The target is a RidA family protein: MKTIHTDKAPAAVGPYSQAKIAGGFLFASGQVPINPETATVIEGGIEAQTEQVCKNIEAVLTEAGTDFSKVVKTTCFLADINDFKAFNEVYANYFISKPARSCVAVKDLPLGVSVEVEIIAEV

The starting nanobody, numbered sequentially along its chain, is: QLQLVESGGGLVQPGGSLRLSCEASGSISDNTVMAWYRQAPGKQRELVAWIWDDGVSIYADSVKGRFTISRDNAKNTVYLQMNSLRPEDTAIYYCAAYEKVKGKITRHWGKGTPVTVSS

Modelled complex:
């Protein structure tokens, strides 16, 4: 089992890793819309926040030696189901492999953010 | 509209302590996350600690065990107790608040309070 870490994604500031590789797969922590350089939450709504989430995911994929074409599963958490269409428009630009997906609305997300996305990818 | 005012910075010797305060000038919603960041000369601003409205807190690794973030919601104030200070803690310390209005996140910064740790 290999632990993945990159400074180009938000640091793990709790009892977790950015990602683990095991059994030929990358298991990544859910990504939130934090600027990895400053650890600041991205201002604005769903479009801006989803864009940063996808960039954070790209950094983890790159560190693991893989890319968006190898993503097999996403789990998407929205703060508001009404954001689904706008979320999808940004999501579609990155998740080109059309992974299996769960997308749900939740009561709250960390730091009051609008979106969190967890992935599993082949490595 | 929300204004944050830091205080408590100054010059201190290595191994010393300081307590920073950040007072908000307006009402803070119950779900507002407060934070301390710092910026050393020539470096990017970095996280020191976050604190939720219920007092749960998370720290950057570089300050764990030495710094304690706390908040007094009745006074709309967040604190940073800094112990065992080192020269590398020298920075301008900024208070931040993350406010959610109509589903959108707005970040508010204070003006900063300088901390210098030197012999």
């Amino acid at each position: 089992m290999k632990t993945i870490h990159t400074d180009k994604a938000p640091a793990a500031v709790g009892p977790y890793s950015q990602a683990k590789i095991a059994g030929g797969f990358l298991f990544a922590s859910g990504q939130v819309p934090i600027n990895p350089e400053t650890a600041t939450v991205i201002e604005g709504g769903i479009e801006a926040q989803t864009e940063q989430v996808c960039k954070n995911i790209e950094a983890v994929l790159t560190e693991a030696g893989t890319d968006f074409s190898k993503v097999v599963k996403t789990t998407c958490f929205l703060a508001d189901i009404n954001d689904f269409k706008a979320f999808n428009e940004v999501y579609a630009n990155y998740f080109i492999s059309k992974p299996a997906r769960s997308c749900v609305a939740v009561k709250d997300l960390p730091l009051g953010v609008s979106v969190e996305v967890e992935i599993i990818a082949e490595v | 509209q929300l204004q944050l005012v830091e205080s408590g910075g100054g010059l201190v010797q290595p191994g010393g302590s300081l307590r920073l305060s950040c007072e908000a000038s307006g009402s803070i919603s119950d779900n507002t996350v407060m934070a301390w960041y710092r910026q050393a000369p020539g470096k990017q601003r970095e996280l020191v600690a976050w604190i939720w409205d219920d007092g749960v807190s998370i720290y950057a690794d570089s300050v764990k065990g030495r710094f304690t973030i706390s908040r007094d919601n009745a006074k709309n104030t967040v604190y940073l107790q800094m112990n065992s200070l080192r020269p590398e803690d020298t920075a301008i310390y900024y208070c931040a608040a993350y406010e959610k209005v109509k589903g959108k996140i707005t970040r508010h910064w204070g003006k900063g309070t300088p901390v210098t740790v030197s012999s």

Nothing here is measured in a laboratory: the structures are predicted, and each effect is judged from the modelled interface.

The first variant combines W50->K, Y98->L and I105->R, and the predicted effect is strongly negative. In the starting nanobody, W50 of CDR2 lies against target I34 and L111. In CDR3, Y98 and I105 both touch target V41, with Y98 hydrogen bonding to its backbone and the main chain of I105 bonding to that of target G44. The variant cannot be placed reliably on the target. Losing so much nonpolar surface is a plausible cause, though no single replacement can be blamed. The starting sequence remains the working design.

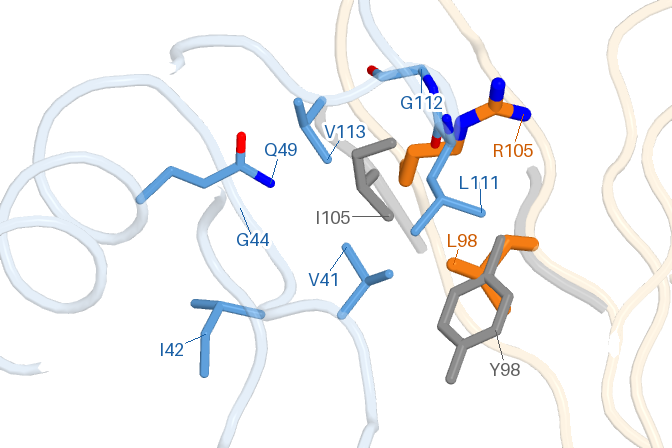
I105->R and Y98->L are laid onto the earlier pose near target V41, G44 and L111, with old side chains gray, new ones orange and target residues blue. In every panel, a dashed line is a polar contact in that particular model; the text follows the consensus of the predictions, so the two can differ.

On its own, R107->W in CDR3 is computed to be unfavorable. The arginine lies along target T40, hydrogen bonds to the backbone of target V41 and forms a salt bridge with target E43. With tryptophan the binding mode becomes uncertain, perhaps because a rigid, bulky ring fits poorly against this polar loop. The replacement is dropped.

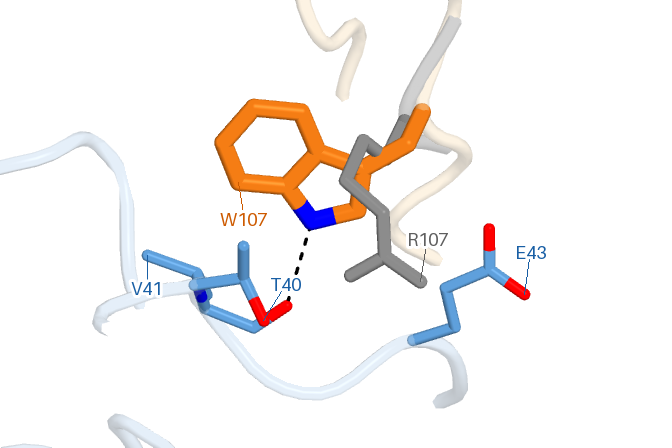
R107->W is shown beside target T40, V41 and E43.

Pairing V33->Y with R107->S has a positive predicted effect. In CDR1, V33 touches only target L111, whereas tyrosine also reaches target G112 and hydrogen bonds to target D108. Serine gives up the salt bridge and the contacts with target T40 and V41, but holds target E43 through side-chain and main-chain hydrogen bonds. Binder W52 loses touch with target L111. Either replacement could supply the gain, and both enter the working design.

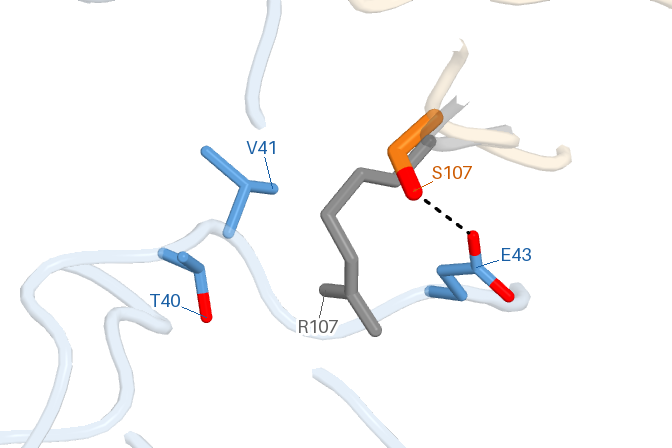
R107->S appears with target T40, V41 and E43.

The single replacement K100->E is computed to be highly unfavorable. This CDR3 lysine donates a hydrogen bond to the backbone of target G112, and the variant has no dependable docked structure. Glutamate cannot donate such a bond and would bring negative charge toward a carbonyl oxygen, which probably explains the loss. Lysine stays.

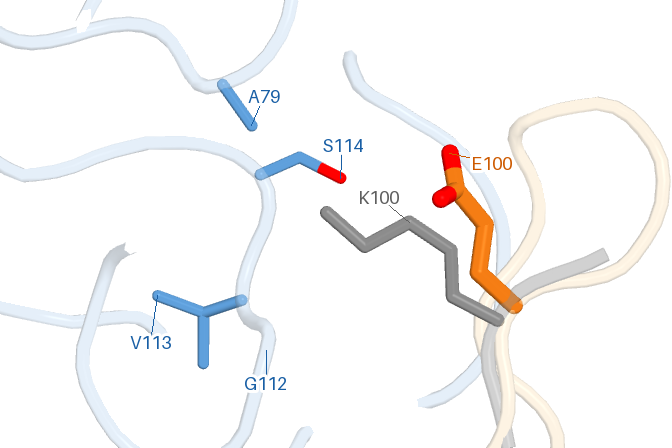
K100->E is drawn near target G112, V113 and S114.

For W52->V, K100->T and I105->S together, the predicted effect is neutral. Valine loses the contact that binder W52 now makes with target P110. Threonine preserves the hydrogen bond to target G112, suggesting that position 100 can do without a positive charge. Serine sheds the packing against target V41 and V113 but keeps the main-chain bond to target G44. Binder Y33 gains a bond to the backbone of target L109, which may offset the losses. The working design is unchanged.

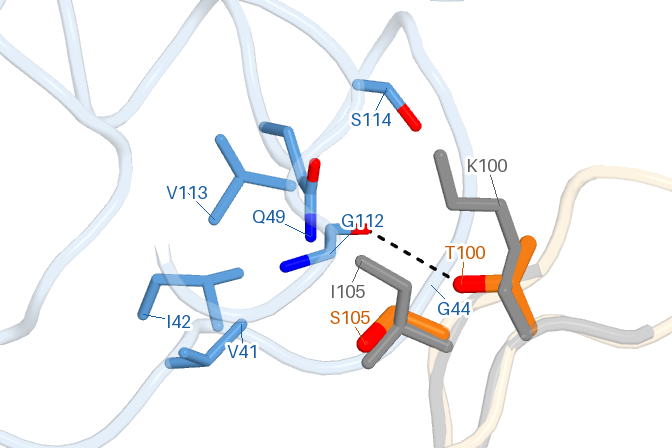
I105->S and K100->T are shown among target V41, G44, G112 and V113.

A variant carrying I58->V, Y59->F and Y98->L has a large negative predicted effect and is set aside. In CDR2, valine still contacts target V13 as isoleucine does, and position 59 loses only a glancing touch of that residue. Leucine at 98 stays against target V41 but lacks the tyrosine's bond to its backbone and the contact with target L111. Binder W52 also parts from target P110. Position 98 is the likeliest cause, although it is not tested alone.

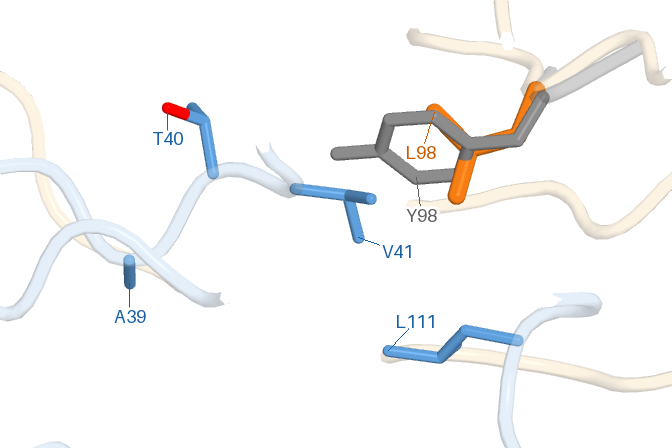
Y98->L is seen with target T40, V41 and L111.

I58->D alone is computed to be favorable and joins the working design. The isoleucine rests on target V13, while the aspartate makes no lasting contact. Framework residue D61 of the binder, however, now meets target G14. The benefit may come from a small resettling against this loop, since the aspartate's own contacts do not explain it.

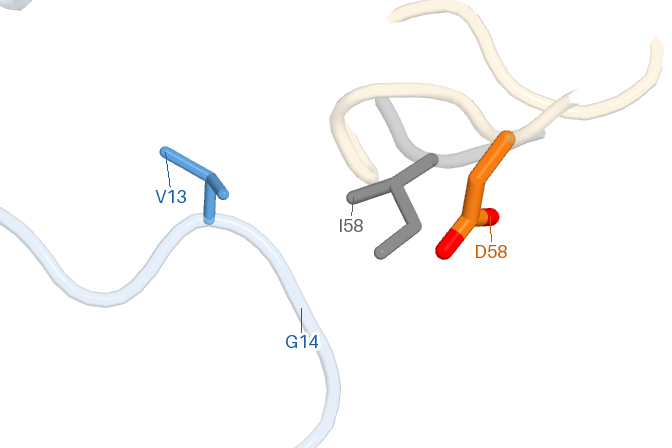
I58->D is shown near target V13 and G14.

With Y98->L, I105->T and S107->K, the predicted effect is sharply negative. In the working design, Y98 bonds to the backbone of target V41, I105 covers target V41 and V113, and S107 bonds to target E43. The variant alters this whole stretch at once and finds no convincing orientation, even with a lysine that might pair with the target's glutamate. None of it is kept.

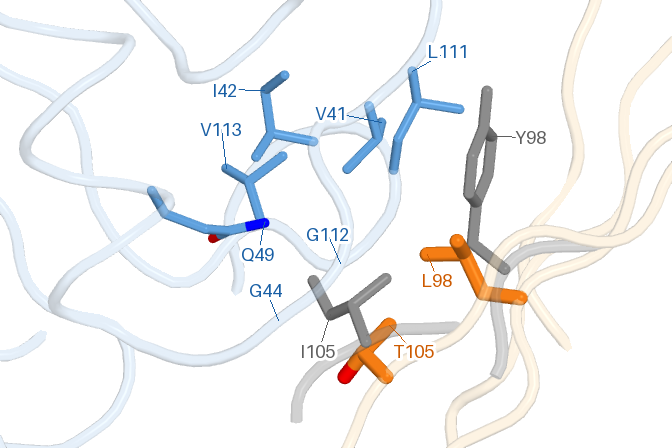
I105->T and Y98->L are superimposed on the earlier pose beside target V41, L111 and V113.

K100->V with T106->R is computed to be very unfavorable and is discarded. Binder K100 bonds to the backbone of target G112, whereas T106 only grazes target E43. The modelled complex is too uncertain to show new contacts. Valine's inability to donate a side-chain hydrogen bond is a reasonable explanation, but the arginine may contribute.

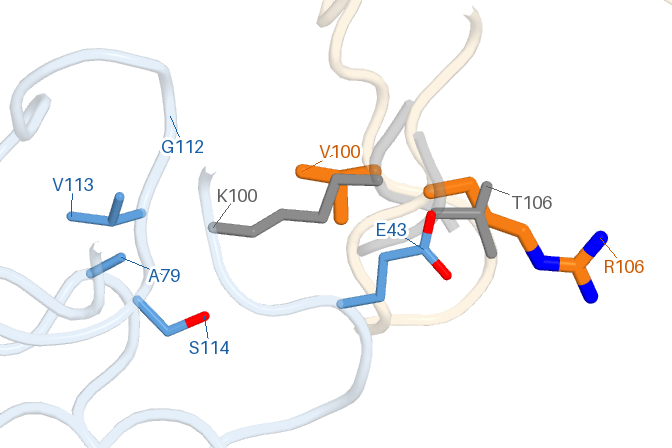
K100->V and T106->R appear with target E43, G112 and S114.

Combining Y59->F and Y98->R gives a strongly negative predicted effect, so both tyrosines stay. Binder Y59 merely brushes target V13, while Y98 both packs and hydrogen bonds at target V41 and also touches target L111. No trustworthy pose emerges. Arginine can donate hydrogen bonds, but presumably cannot reproduce the geometry of a hydroxyl held on a flat ring.

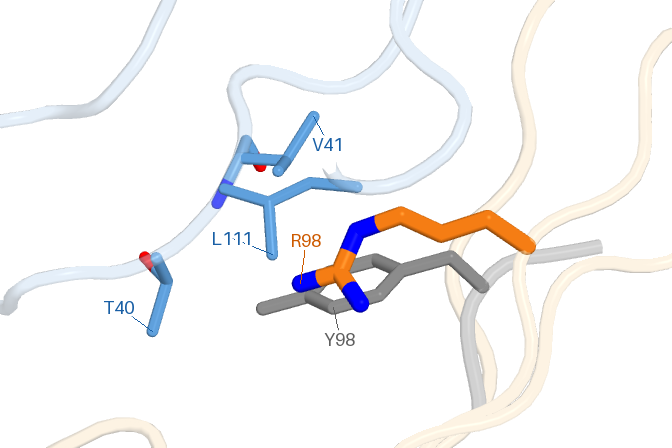
Y98->R is drawn beside target T40, V41 and L111.

The pair Y98->S and K102->R is computed to be markedly unfavorable and is not adopted. Position 102 in CDR3 has no persistent contact with either side chain. Serine at 98 retains a hydroxyl but scarcely reaches target V41 and L111. Although binder L47 gains contact with target L111, the hydrogen bonds from K100 to target G112 and from the S107 side chain to target E43 disappear. The tyrosine may therefore help seat the rest of CDR3.

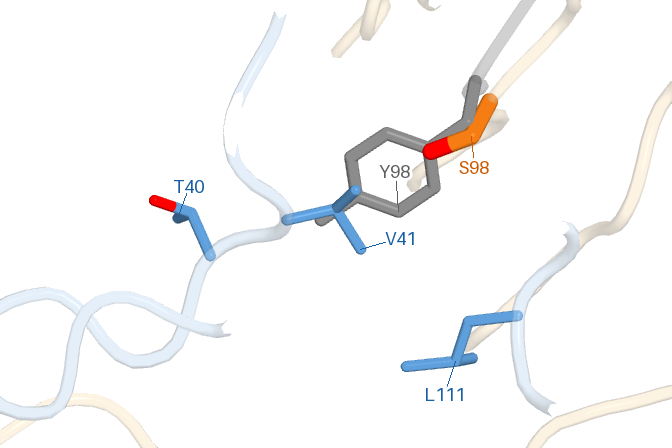
Y98->S is shown with target T40, V41 and L111.

The predicted effect of D53->K alone is positive. This CDR2 aspartate has no stable partner on the target, whereas lysine lies against target D108 and bonds to it through its own main chain. Binder W50 loses a contact with target V13. The new contact may help, as may the removal of negative charge near an acidic residue. K53 is carried forward.

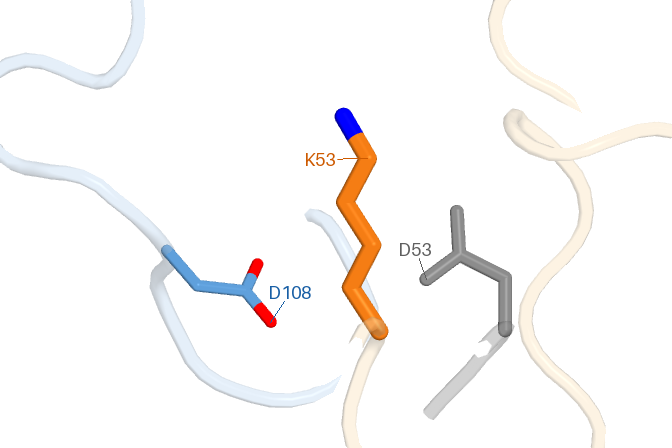
D53->K is shown next to target D108.

Together, K100->R, K104->T and S107->R are computed to be highly unfavorable. R100 keeps the bonds to target G112 and S114 and adds one to the backbone of target V113, while T104 touches target G44 as the lysine does. R107 recovers its salt bridge to target E43 and bonds to target T40 and V41. Elsewhere, however, binder K53 loses its bond to target D108, D61 its main-chain bond to target V13, and I105 its packing on target V41. The long arginines may gain local contacts at the expense of the overall fit. The working design stands.

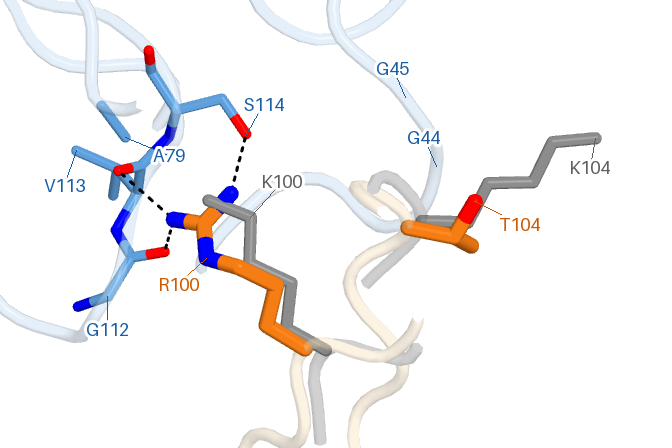
K100->R and K104->T appear among target G44, G112, V113 and S114.

For I105->S, T106->Y and S107->Y, the predicted effect is heavily negative, and the variant is left behind. These replacements remove the isoleucine that covers target V41 and V113 and put rings where small residues meet target E43. The nanobody's placement becomes unreliable. Because serine at 105 is tolerated in another combination and tryptophan at 107 is unfavorable alone, aromatic bulk is the more likely problem.

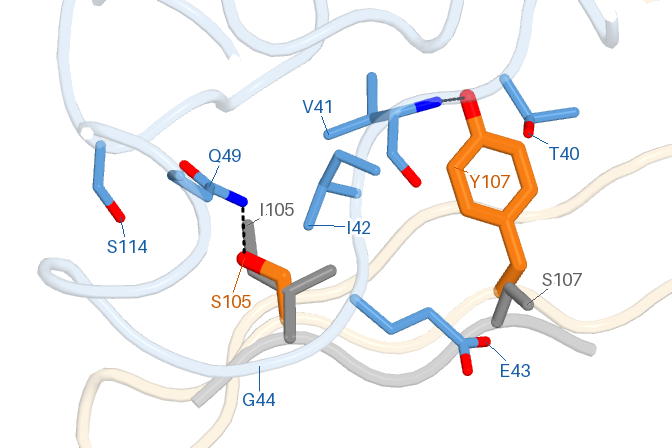
I105->S and S107->Y are drawn with target T40, V41, E43 and G44.

The combination Y33->V, K53->S and D58->A is computed to be favorable and becomes the working design. Valine keeps only the contact with target L111, positions 33 and 53 both release target D108, and position 58 still has no regular partner. Binder Y98 also loses contact with target L111, and K100 its bond to target S114. In exchange, binder L47 meets target L111, W50 meets target P110, and W52 bonds to the backbone of target L109. Smaller side chains may let the tryptophans settle against this loop, though their separate contributions are unknown.

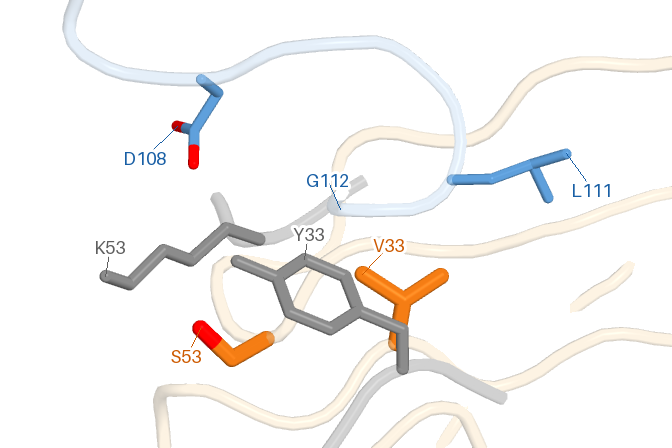
Y33->V and K53->S are shown near target D108, L111 and G112.

Y98->S with G103->T has a large negative predicted effect and is not retained. Where the CDR3 glycine only skims the surface, threonine hydrogen bonds to target D83 and, through its main chain, to target Q49 and S114. Binder K104 also gains contact with target G45. Yet serine loses the bond to target V41, and binder W52 and D61 lose theirs to target L109 and V13. The additions apparently cannot make up for the missing tyrosine.

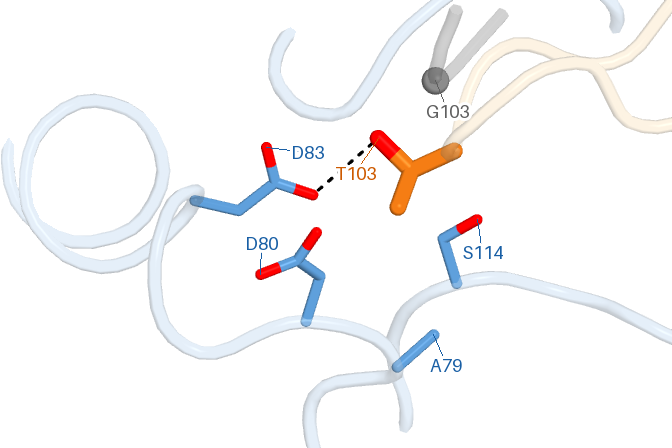
G103->T is seen with target A79, D80, D83 and S114.

A variant with D54->N, Y98->R and T106->S is computed to be strongly unfavorable. Asparagine removes a CDR2 negative charge close to target D108, and position 106 remains at the fringe of target E43. Arginine touches target V41 without the tyrosine's hydrogen bond, while binder Y37, W50 and W52 lose packing against target T40, P110 and D108, respectively. Any relief of repulsion seems outweighed by the change at 98, and the variant is dropped.

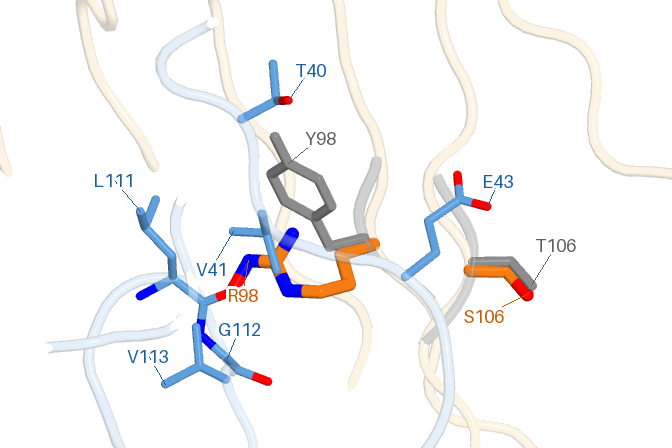
Y98->R and T106->S appear beside target V41, E43 and L111.

The best design overall carries D53->S, I58->A and R107->S relative to the start, with valine again at 33. Its interface is predicted with confidence and is computed to be far more favorable than the starting one: QLQLVESGGGLVQPGGSLRLSCEASGSISDNTVMAWYRQAPGKQRELVAWIWSDGVSAYADSVKGRFTISRDNAKNTVYLQMNSLRPEDTAIYYCAAYEKVKGKITSHWGKGTPVTVSS

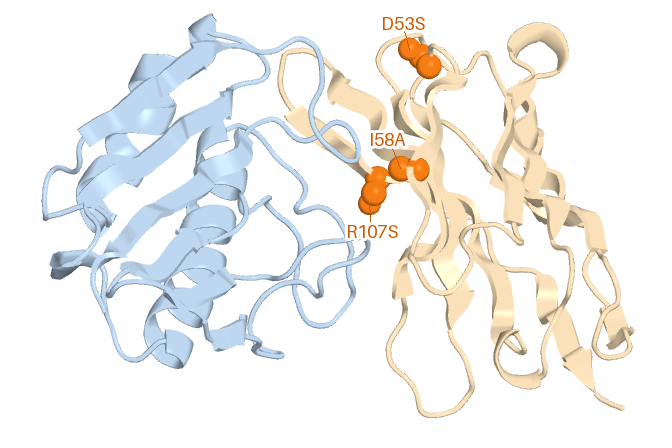
The whole final complex shows the target in pale blue and the binder in pale orange, with side chains that differ from the start as orange spheres.

The predictions favor a binder that hydrogen bonds to the exposed backbone of this target's loops while covering target V41, P110 and L111. Tyrosine at binder position 98 appears central: it is never replaced alone, but every variant with leucine, serine or arginine there fares far worse. Position 100 suits a donor for the backbone of target G112, with lysine retained and threonine tolerated in one combination. Binder I105 supplies nonpolar packing and a main-chain bond to target G44, and a small polar serine at 107 suits target E43.

Outside CDR3, the favored arrangement sets binder W50 and W52 against the target loop from D108 to L111, with small residues at binder positions 33, 53 and 58. The framework contributes too, with Y37 and W109 at target T40, L47 at target L111 and D61 at target V13. The predictions argue against glutamate at 100, aromatic bulk at 107, and combinations that add local contacts while loosening backbone hydrogen bonds elsewhere.